Q: The starting design is an antibody Fv against a Streptomyces transcriptional regulator, possibly a single domain of it.

The target sequence is: MPTTQSAKPAAPGFGAYGAQGMTGGQALARTLDAAAGYGMPSVRTKSGVIVCLRYLTWGRRGNDWLRTAGIQVTDRTIARWKEGTQFPREANRRKIEQALWLCRRSSLADHYKQRLWDNGRGSRIEVYPVDQTTVALNRSRDLRMRHFNVRTEWAAIVDAWSANDHARLDEVWESMTYALGSDHDAYTHVSHLGFGV

The starting design is: VH: QVQLVQSGAEVKKPGASVKVSCKASGYTFTDYDIHWVRQAPGQGLEWMGYIYLDEGVTSYHQNFKDRVTMTRDTSISTAYMELSRLRSDDTAVYYCARLEDDNDLPIGFDIWGQGTTVTVSS VL: DIVMSQSPSSLSASVGDRVTITCKSSQSLLESSSGKNELAWYQQKPGKSPKLLIYWASNRESGVPDRFSGSGSGTDFTLTISSLQPEDFATYYCQQTYSGYTFGQGTKLEIK

Folding the sequences together gives this model.
């Protein structure tokens, strides 16, 4: 499942009455991606593509990140893209963007684990309930913003995020909801998860 | 049927600008680049630049970079080339051409417009 | 810019002759990972737009007669017309697509 920067704006409704939100794993990824994506260039412009490709091929990387994302064009074509003498077709721009996200997540993973671990103190996560504005009033639940501190789970969260492993993110999130007590099942889906990286 | 149809001949004075249109039909316009190539009387082909039609991204040859602007209107499948500060040596036939490629590996200009004669004289 | 030099600048030949036109680039056009040479050949008849004949140095474009063939690699390329026909009177251009899209100066082929 793609990240929030590639997704359509509205999540589909869920549950018997169509509350809106996303899985906790999707929300974890969305918040981490928002932090990681600050200042990221656009693949929709020539200058953005050039900056993306310079980043992706920096140092000893060669074309490895591009190949991991499924780019099958020649090395000369990649060079033409970097020179700005050719602009990639849409299918290849999508793969460049995917490569950029994978590379960026991999590059930031250790930093984010250290920040969220905070020398053993962990970091607080704010849990915003699903959006019930489209649910009939007599069908709405009384759900509120919740919070709890996360410590050791951050490493698993960041590793799953950097590997783009959404099934694992959901698995870790669901195990963490038990900290919310008897109504933990109401928070497997959320509208947002707040935490600082 | 795949074709590129260009606007008609132009006569201009030095210092003026010309804008040539190139209308595509018979294929998905935004899937391709449109290149502009000119040919002075009795001379060879001179590549001027291109526009990638989906995003409007351009690349111009150094000789034209300061005077050429390439644009498109995707709603009518039309590309435009505007050359400013015309000189008598800009007298030429101006062609638009489609670049064919295989997964971003260039093949060549497989479809050409009929050409637009631009004459620059005092 | 990669400079493309054609020779001869012009030539005359009779129907049925074998004709060769050469094109030399200032740097290699061989894309090493694909093994393809990024060179194309065009035919232009008087008053008409150019027509693509050959791409990647040796691949014939659809609809181009078998008598047209391309060969060469790196910096040296040849267009051959094996049995010249009256309709082959034209100017022929090579073009590199390796770095930019520059053309050779052209070779005018006249039928005797």

How does it sit on the target?

A: All structures and binding effects here are computed, not measured. Numbering runs sequentially along each chain.

The antibody covers an arginine-rich patch of helices and loops. Heavy-chain Asp33, Asp101 and Asp104 form salt bridges with target Arg89, heavy-chain Asp54 and Glu55 with target Arg93, and light-chain Glu38 with target Arg80. The second heavy-chain binding loop, CDR-H2, gathers around target Phe87, while light-chain Glu31 and Tyr98 rest against target Arg76. This design is the initial incumbent, and each candidate is built from and compared with the incumbent of the moment.

Q: What happens with heavy-chain p.Tyr50Trp plus light-chain p.Ser33Tyr and p.Glu38Arg?

A: The candidate is predicted to destabilize the complex greatly and is dropped. In the incumbent, heavy-chain Tyr50 lies against target Thr85 and hydrogen-bonds to the target Phe87 backbone, light-chain Ser33 grazes the surface, and light-chain Glu38 pairs with target Arg80. The candidate cannot be placed reliably. Arginine facing arginine could be repulsive, but no replacement can be blamed individually.

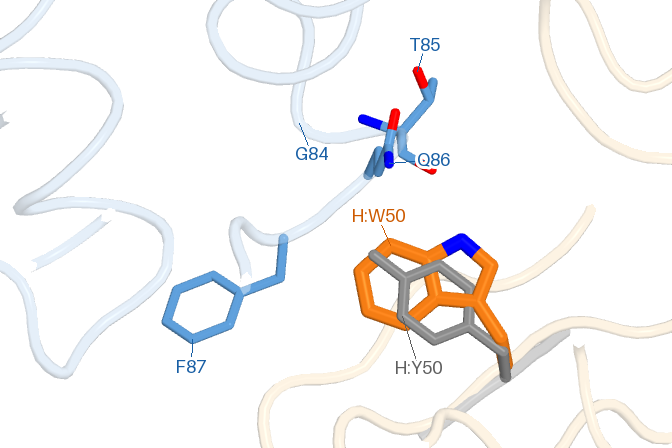
Heavy-chain p.Tyr50Trp is overlaid on the incumbent's pose near target Thr85 and Phe87, with the old side chain gray, the new one orange and target residues blue. The close-ups each come from a single predicted structure, whose polar contacts are dashed; some don't hold up in repeat predictions, and the text doesn't count them.

Q: What about heavy-chain p.Asp104Tyr?

A: Predicted affinity rises, making this the incumbent. In CDR-H3, tyrosine gives up aspartate's salt bridge to target Arg89 but keeps the hydrogen bonds to that residue's backbone and to target Asn92. Its packing extends beyond target Trp81, Pro88 and Arg89 to include Val73, Thr77 and Gln86. The broader fit may outweigh the lost charge pair, although neighboring contacts shift too.

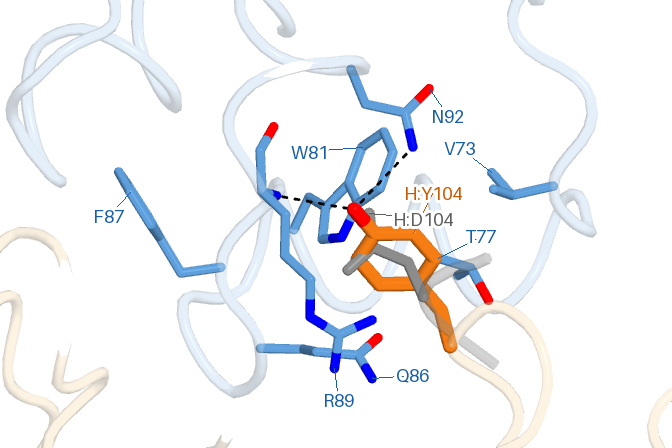
Heavy-chain p.Asp104Tyr is shown among target Val73, Trp81, Arg89 and Asn92.

Q: And next door, heavy-chain p.Asn103Phe?

A: It comes out behind in the prediction. Asparagine's hydrogen bond to the target Gln72 backbone gives way to ring packing against target Val73, and heavy-chain Asp101 loses its salt bridge to target Arg89. The nonpolar contact apparently does not repay those polar losses.

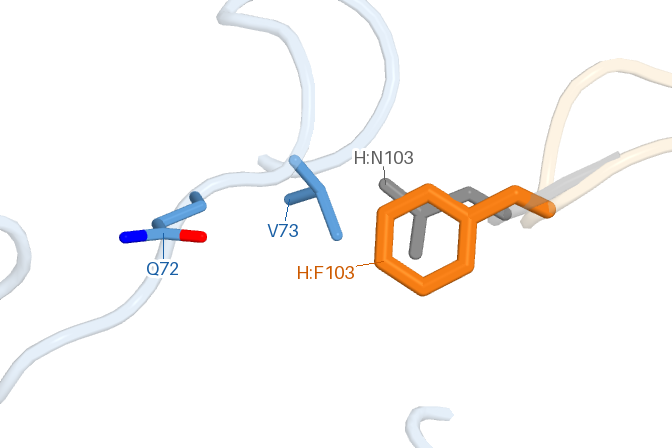
Heavy-chain p.Asn103Phe appears beside target Gln72 and Val73.

Q: How does heavy-chain p.Ser59Asn fare?

A: Predicted affinity is about the same, so serine stays. Either residue at this CDR-H2 position hydrogen-bonds to target Lys46. Asparagine lacks serine's bond to the target Gly84 backbone, seemingly at little cost.

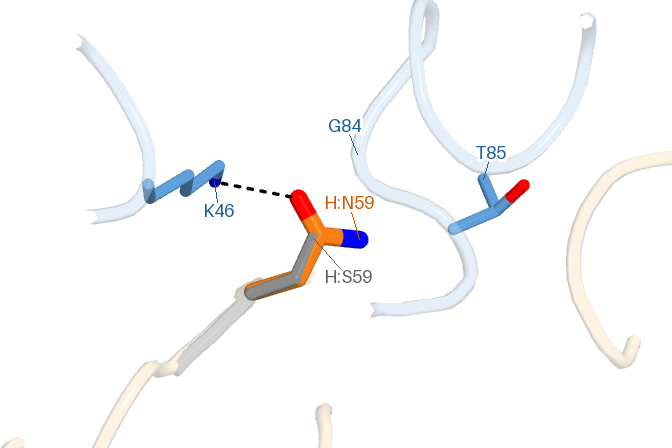
Heavy-chain p.Ser59Asn is drawn with target Lys46, Gly84 and Thr85.

Q: What if heavy-chain p.Glu55Asp and p.Ser59Phe come with light-chain p.Ser33Thr?

A: Together they are expected to reduce affinity sharply. Heavy-chain Glu55 bridges to target Arg44 and Arg93 and lies against Phe87, whereas the shorter aspartate keeps only the Arg93 bridge. Heavy-chain Phe59 trades serine's hydrogen bonds for packing against target Gly84 and Thr85, and light-chain Thr33 settles against target Thr74. Lost reach and hydrogen bonding are plausible causes, but their shares cannot be separated.

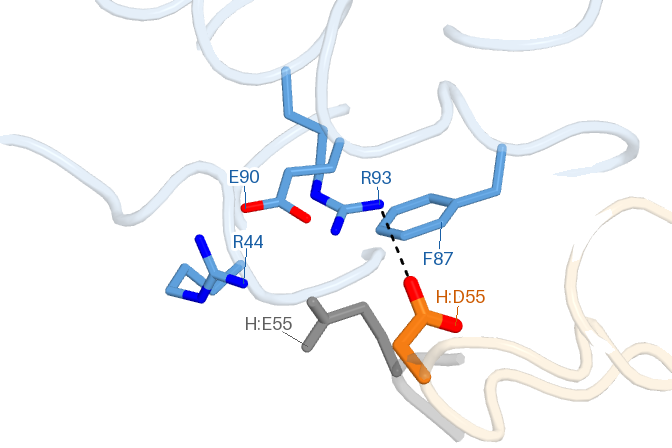
Heavy-chain p.Glu55Asp is shown with target Arg44, Phe87, Glu90 and Arg93.

Q: What does light-chain p.Gly100Leu do?

A: It comes out level in the prediction and is not kept. Glycine in CDR-L3 only brushes target Thr85, while leucine rests against it. Meanwhile, heavy-chain Tyr50 loses contacts with target Gly84 and Gln86, and heavy-chain Tyr104 loses its backbone hydrogen bond to target Arg80, perhaps cancelling the gain.

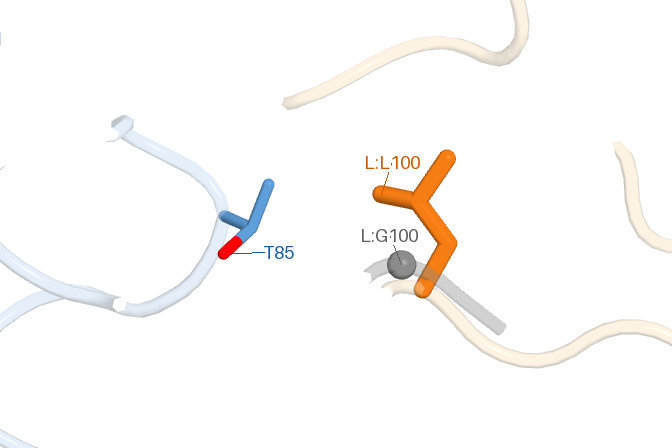
Light-chain p.Gly100Leu appears next to target Thr85.

Q: How about heavy-chain p.Tyr104Phe and p.Leu105Gly with light-chain p.Tyr98Phe?

A: Predicted affinity falls steeply, and no dependable bound arrangement emerges. Phenylalanine removes the hydroxyl of heavy-chain Tyr104, which bonds to target Asn92 and the Arg89 backbone. Glycine may loosen the loop at heavy-chain Leu105, itself hardly in contact. Light-chain Tyr98 bonds to target Arg76 and Arg80 through its backbone, as phenylalanine could in principle. Which replacement matters most is unresolved.

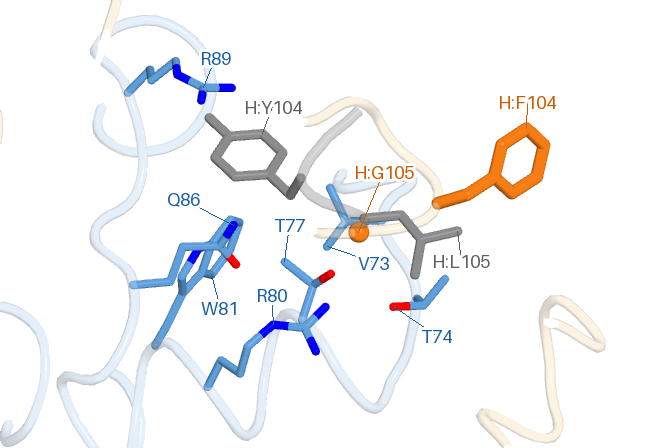
Heavy-chain p.Tyr104Phe and p.Leu105Gly are overlaid on the incumbent's pose near target Thr77, Arg80, Trp81 and Arg89.

Q: And heavy-chain p.Asp54Glu?

A: The prediction is essentially unchanged, so the incumbent stands. This CDR-H2 aspartate now only skims target Arg93, and glutamate likewise makes only glancing contact with target Glu90 and Arg93. The extra length finds no firm partner.

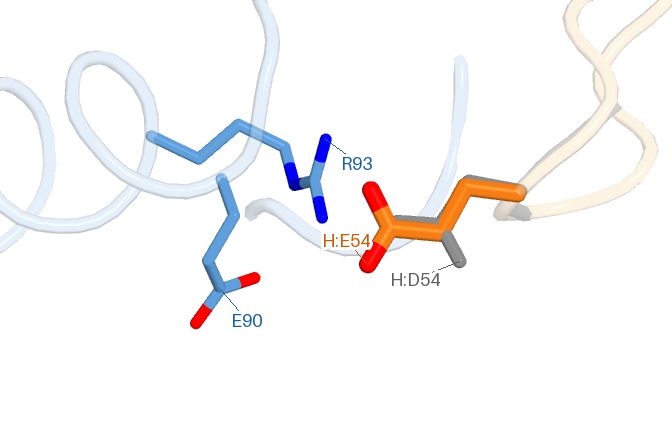
Heavy-chain p.Asp54Glu is drawn near target Glu90 and Arg93.

Q: What comes of heavy-chain p.Tyr104Asn?

A: It comes out far behind in the prediction. Tyrosine spans a surface that includes target Val73, Trp81 and Asn92, while the asparagine candidate's placement is too uncertain to assign contacts. Since the similarly sized aspartate does sit here in the starting design, small size alone is an unlikely explanation, and mere polarity seems insufficient.

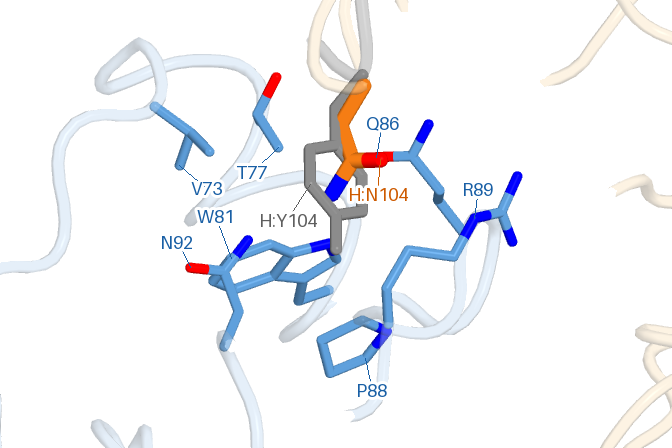
Heavy-chain p.Tyr104Asn is shown with target Trp81, Gln86, Arg89 and Asn92.

Q: And heavy-chain p.Tyr104Leu?

A: This is predicted to destabilize the complex severely, so tyrosine stays. Leucine still lies against target Thr77, Trp81, Gln86 and Arg89, but its side chain cannot hydrogen-bond to target Asn92 or the Arg89 backbone. Tyrosine and aspartate both make those bonds, suggesting that this site needs more than hydrophobic filling.

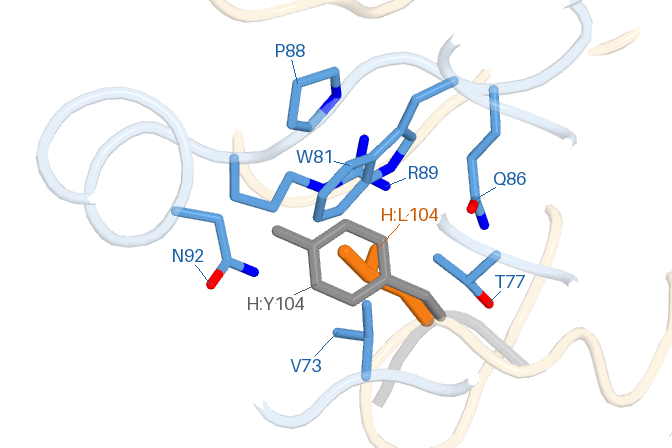
Heavy-chain p.Tyr104Leu appears among target Thr77, Trp81, Gln86 and Arg89.

Q: What is the effect of heavy-chain p.Leu105Glu?

A: It is expected to enhance affinity, and it joins heavy-chain Tyr104 in the new incumbent. Leucine scarcely reaches target Thr77 and Arg80. Glutamate hydrogen-bonds to target Thr74 and Thr77 and forms a salt bridge with Arg80, although heavy-chain Tyr104 loses its backbone bond to that arginine. A carboxylate probably suits these hydroxyls and the nearby positive charge better than a hydrocarbon does.

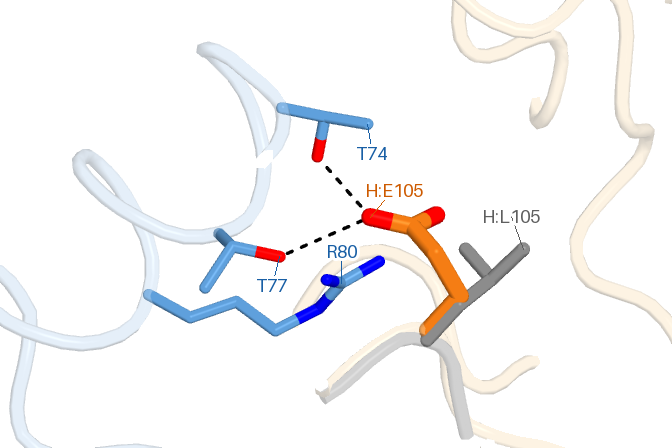
Heavy-chain p.Leu105Glu is drawn with target Thr74, Thr77 and Arg80.

Q: How does light-chain p.Glu38Tyr compare?

A: Predicted affinity holds roughly steady, and glutamate is retained. Tyrosine in CDR-L1 gains packing against target Arg76, while target Arg80 loses its salt bridges to both this position and heavy-chain Glu105. The packing may compensate, or those bridges may contribute less than their chemistry suggests.

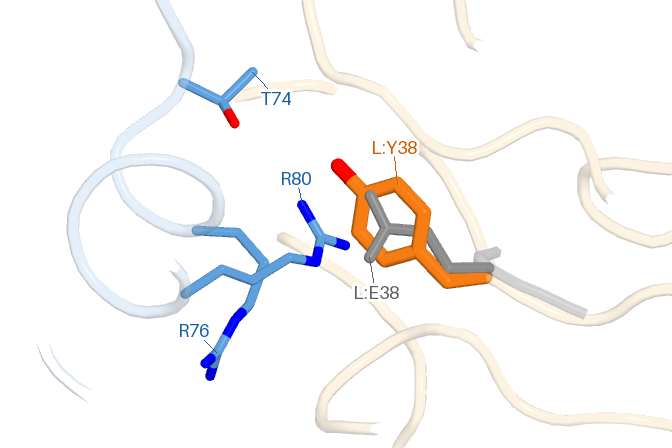
Light-chain p.Glu38Tyr is shown near target Thr74, Arg76 and Arg80.

Q: What about light-chain p.Thr97Tyr?

A: Predicted affinity falls. Both residues bond to target Arg80 through their backbone, so the ring adds no direct contact. Elsewhere, heavy-chain Asp31 gains a bond to target Arg89, but heavy-chain Tyr50, Asn103 and Tyr104 lose contacts with target Gln86, Gln72 and Thr77, respectively. The added bulk may disturb the heavy-chain loops indirectly.

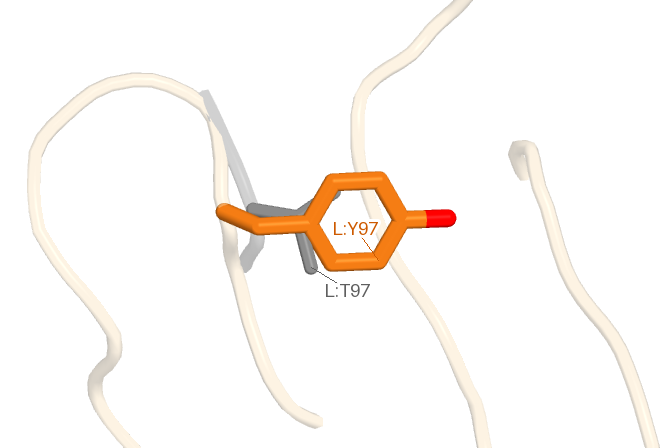
Light-chain p.Thr97Tyr is shown with no target residue near enough to draw.

Q: And heavy-chain p.Val57Ile?

A: The candidate roughly ties with the incumbent in the prediction, so valine remains. Both branched side chains lean on target Lys46 and Phe87. Isoleucine reaches no new partner, and heavy-chain Glu55 slips off target Phe87.

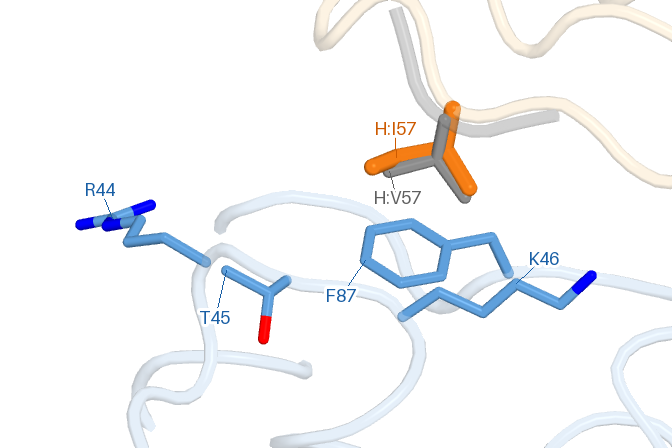
Heavy-chain p.Val57Ile appears beside target Lys46 and Phe87.

Q: What happens with heavy-chain p.Tyr52Asn, p.Tyr104Asp and p.Pro106Leu together?

A: The combination is predicted to stabilize the complex and becomes the incumbent. Heavy-chain Asn52 keeps tyrosine's contact with target Phe87 but not Arg89. Heavy-chain Asp104 covers less surface than tyrosine yet preserves the hydrogen bonds to target Asn92 and the Arg89 backbone. Heavy-chain Leu106 meets target Arg80, as proline does, and also reaches Gln86. Heavy-chain Glu55 and Val57 gain packing against target Arg44 and Thr45, respectively.

Aspartate trails tyrosine in the earlier prediction that isolates position 104, so its new neighbors may either suit it or offset its cost. No single replacement can take the credit.

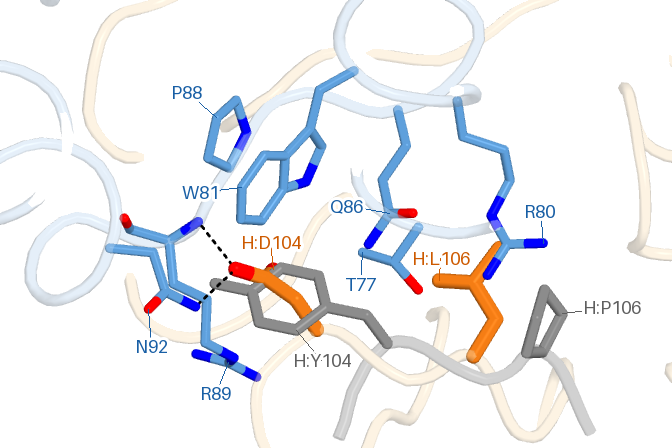
Heavy-chain p.Tyr104Asp and p.Pro106Leu are drawn among target Arg80, Trp81, Gln86, Arg89 and Asn92.

Q: How about heavy-chain p.Thr58Trp with light-chain p.Glu31Tyr and p.Ser33Tyr?

A: Expected affinity hardly moves, and none is carried forward. Heavy-chain position 58 only grazes target Lys46 with either residue. Light-chain position 31 keeps target Arg76 while exchanging Thr74 for Asp75, and light-chain Tyr33 finds no lasting contact where serine brushes target Thr74. Heavy-chain Tyr50 and Ser59 also lose their bonds to the target Gly84 backbone. Larger rings seem to offer no net benefit here.

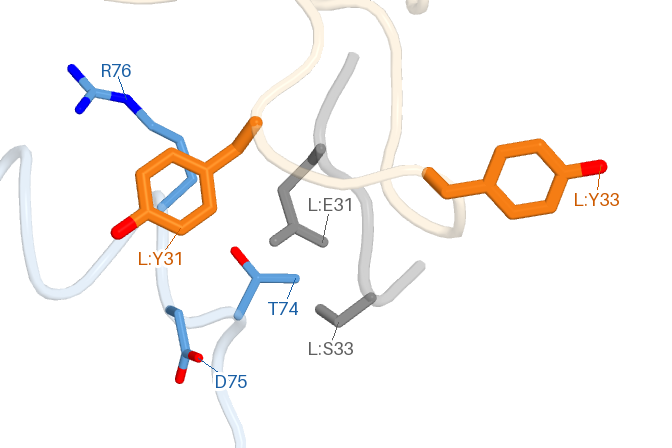
Light-chain p.Glu31Tyr and p.Ser33Tyr are shown near target Thr74, Asp75 and Arg76.

Q: Which design is best overall?

A: The one differing from the start by heavy-chain p.Tyr52Asn, p.Leu105Glu and p.Pro106Leu, with position 104 back at aspartate. It comes out far ahead of the starting design in the prediction, and its interface is modelled with moderate confidence.

Its sequence is: VH: QVQLVQSGAEVKKPGASVKVSCKASGYTFTDYDIHWVRQAPGQGLEWMGYINLDEGVTSYHQNFKDRVTMTRDTSISTAYMELSRLRSDDTAVYYCARLEDDNDELIGFDIWGQGTTVTVSS VL: DIVMSQSPSSLSASVGDRVTITCKSSQSLLESSSGKNELAWYQQKPGKSPKLLIYWASNRESGVPDRFSGSGSGTDFTLTISSLQPEDFATYYCQQTYSGYTFGQGTKLEIK

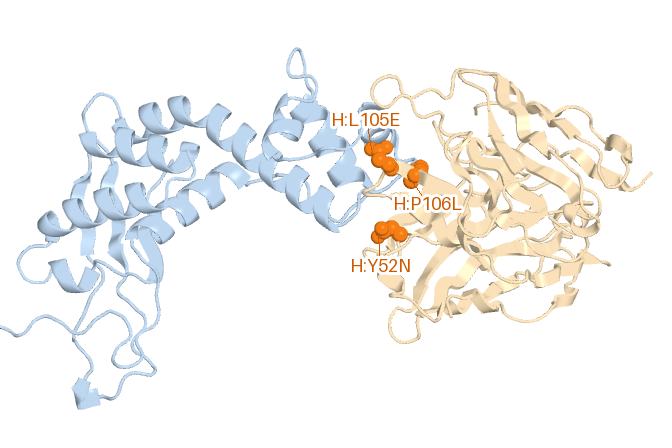
The whole complex shows the target in pale blue and the antibody in pale orange, with side chains that differ from the start as orange spheres.

Q: So what does this target want from a binder?

A: The predictions favor acidic and hydrogen-bonding side chains in CDR-H3. Heavy-chain position 104 suits tyrosine or aspartate, which lie against target Trp81 while bonding to target Asn92 and the Arg89 backbone. Heavy-chain position 105 favors glutamate, whose bonds to target Thr74 and Thr77 persist in the best design even though its salt bridge does not. Heavy-chain Asn52 and Leu106 are supported only as part of a combination.

Around that center, the favored design pairs heavy-chain Asp101 with target Arg89, heavy-chain Glu55 with target Arg44 and Arg93, and light-chain Glu38 with target Arg80. Heavy-chain Tyr50 and Val57 hold the target loop around Phe87, while light-chain Thr97 and Tyr98 supply backbone bonds to target Arg80.

The predictions disfavor leucine or asparagine at heavy-chain 104, phenylalanine at heavy-chain 103 and tyrosine at light-chain 97. With less certainty, because the evidence comes from combinations, they also argue against shortening heavy-chain Glu55 or reversing the charge of light-chain Glu38.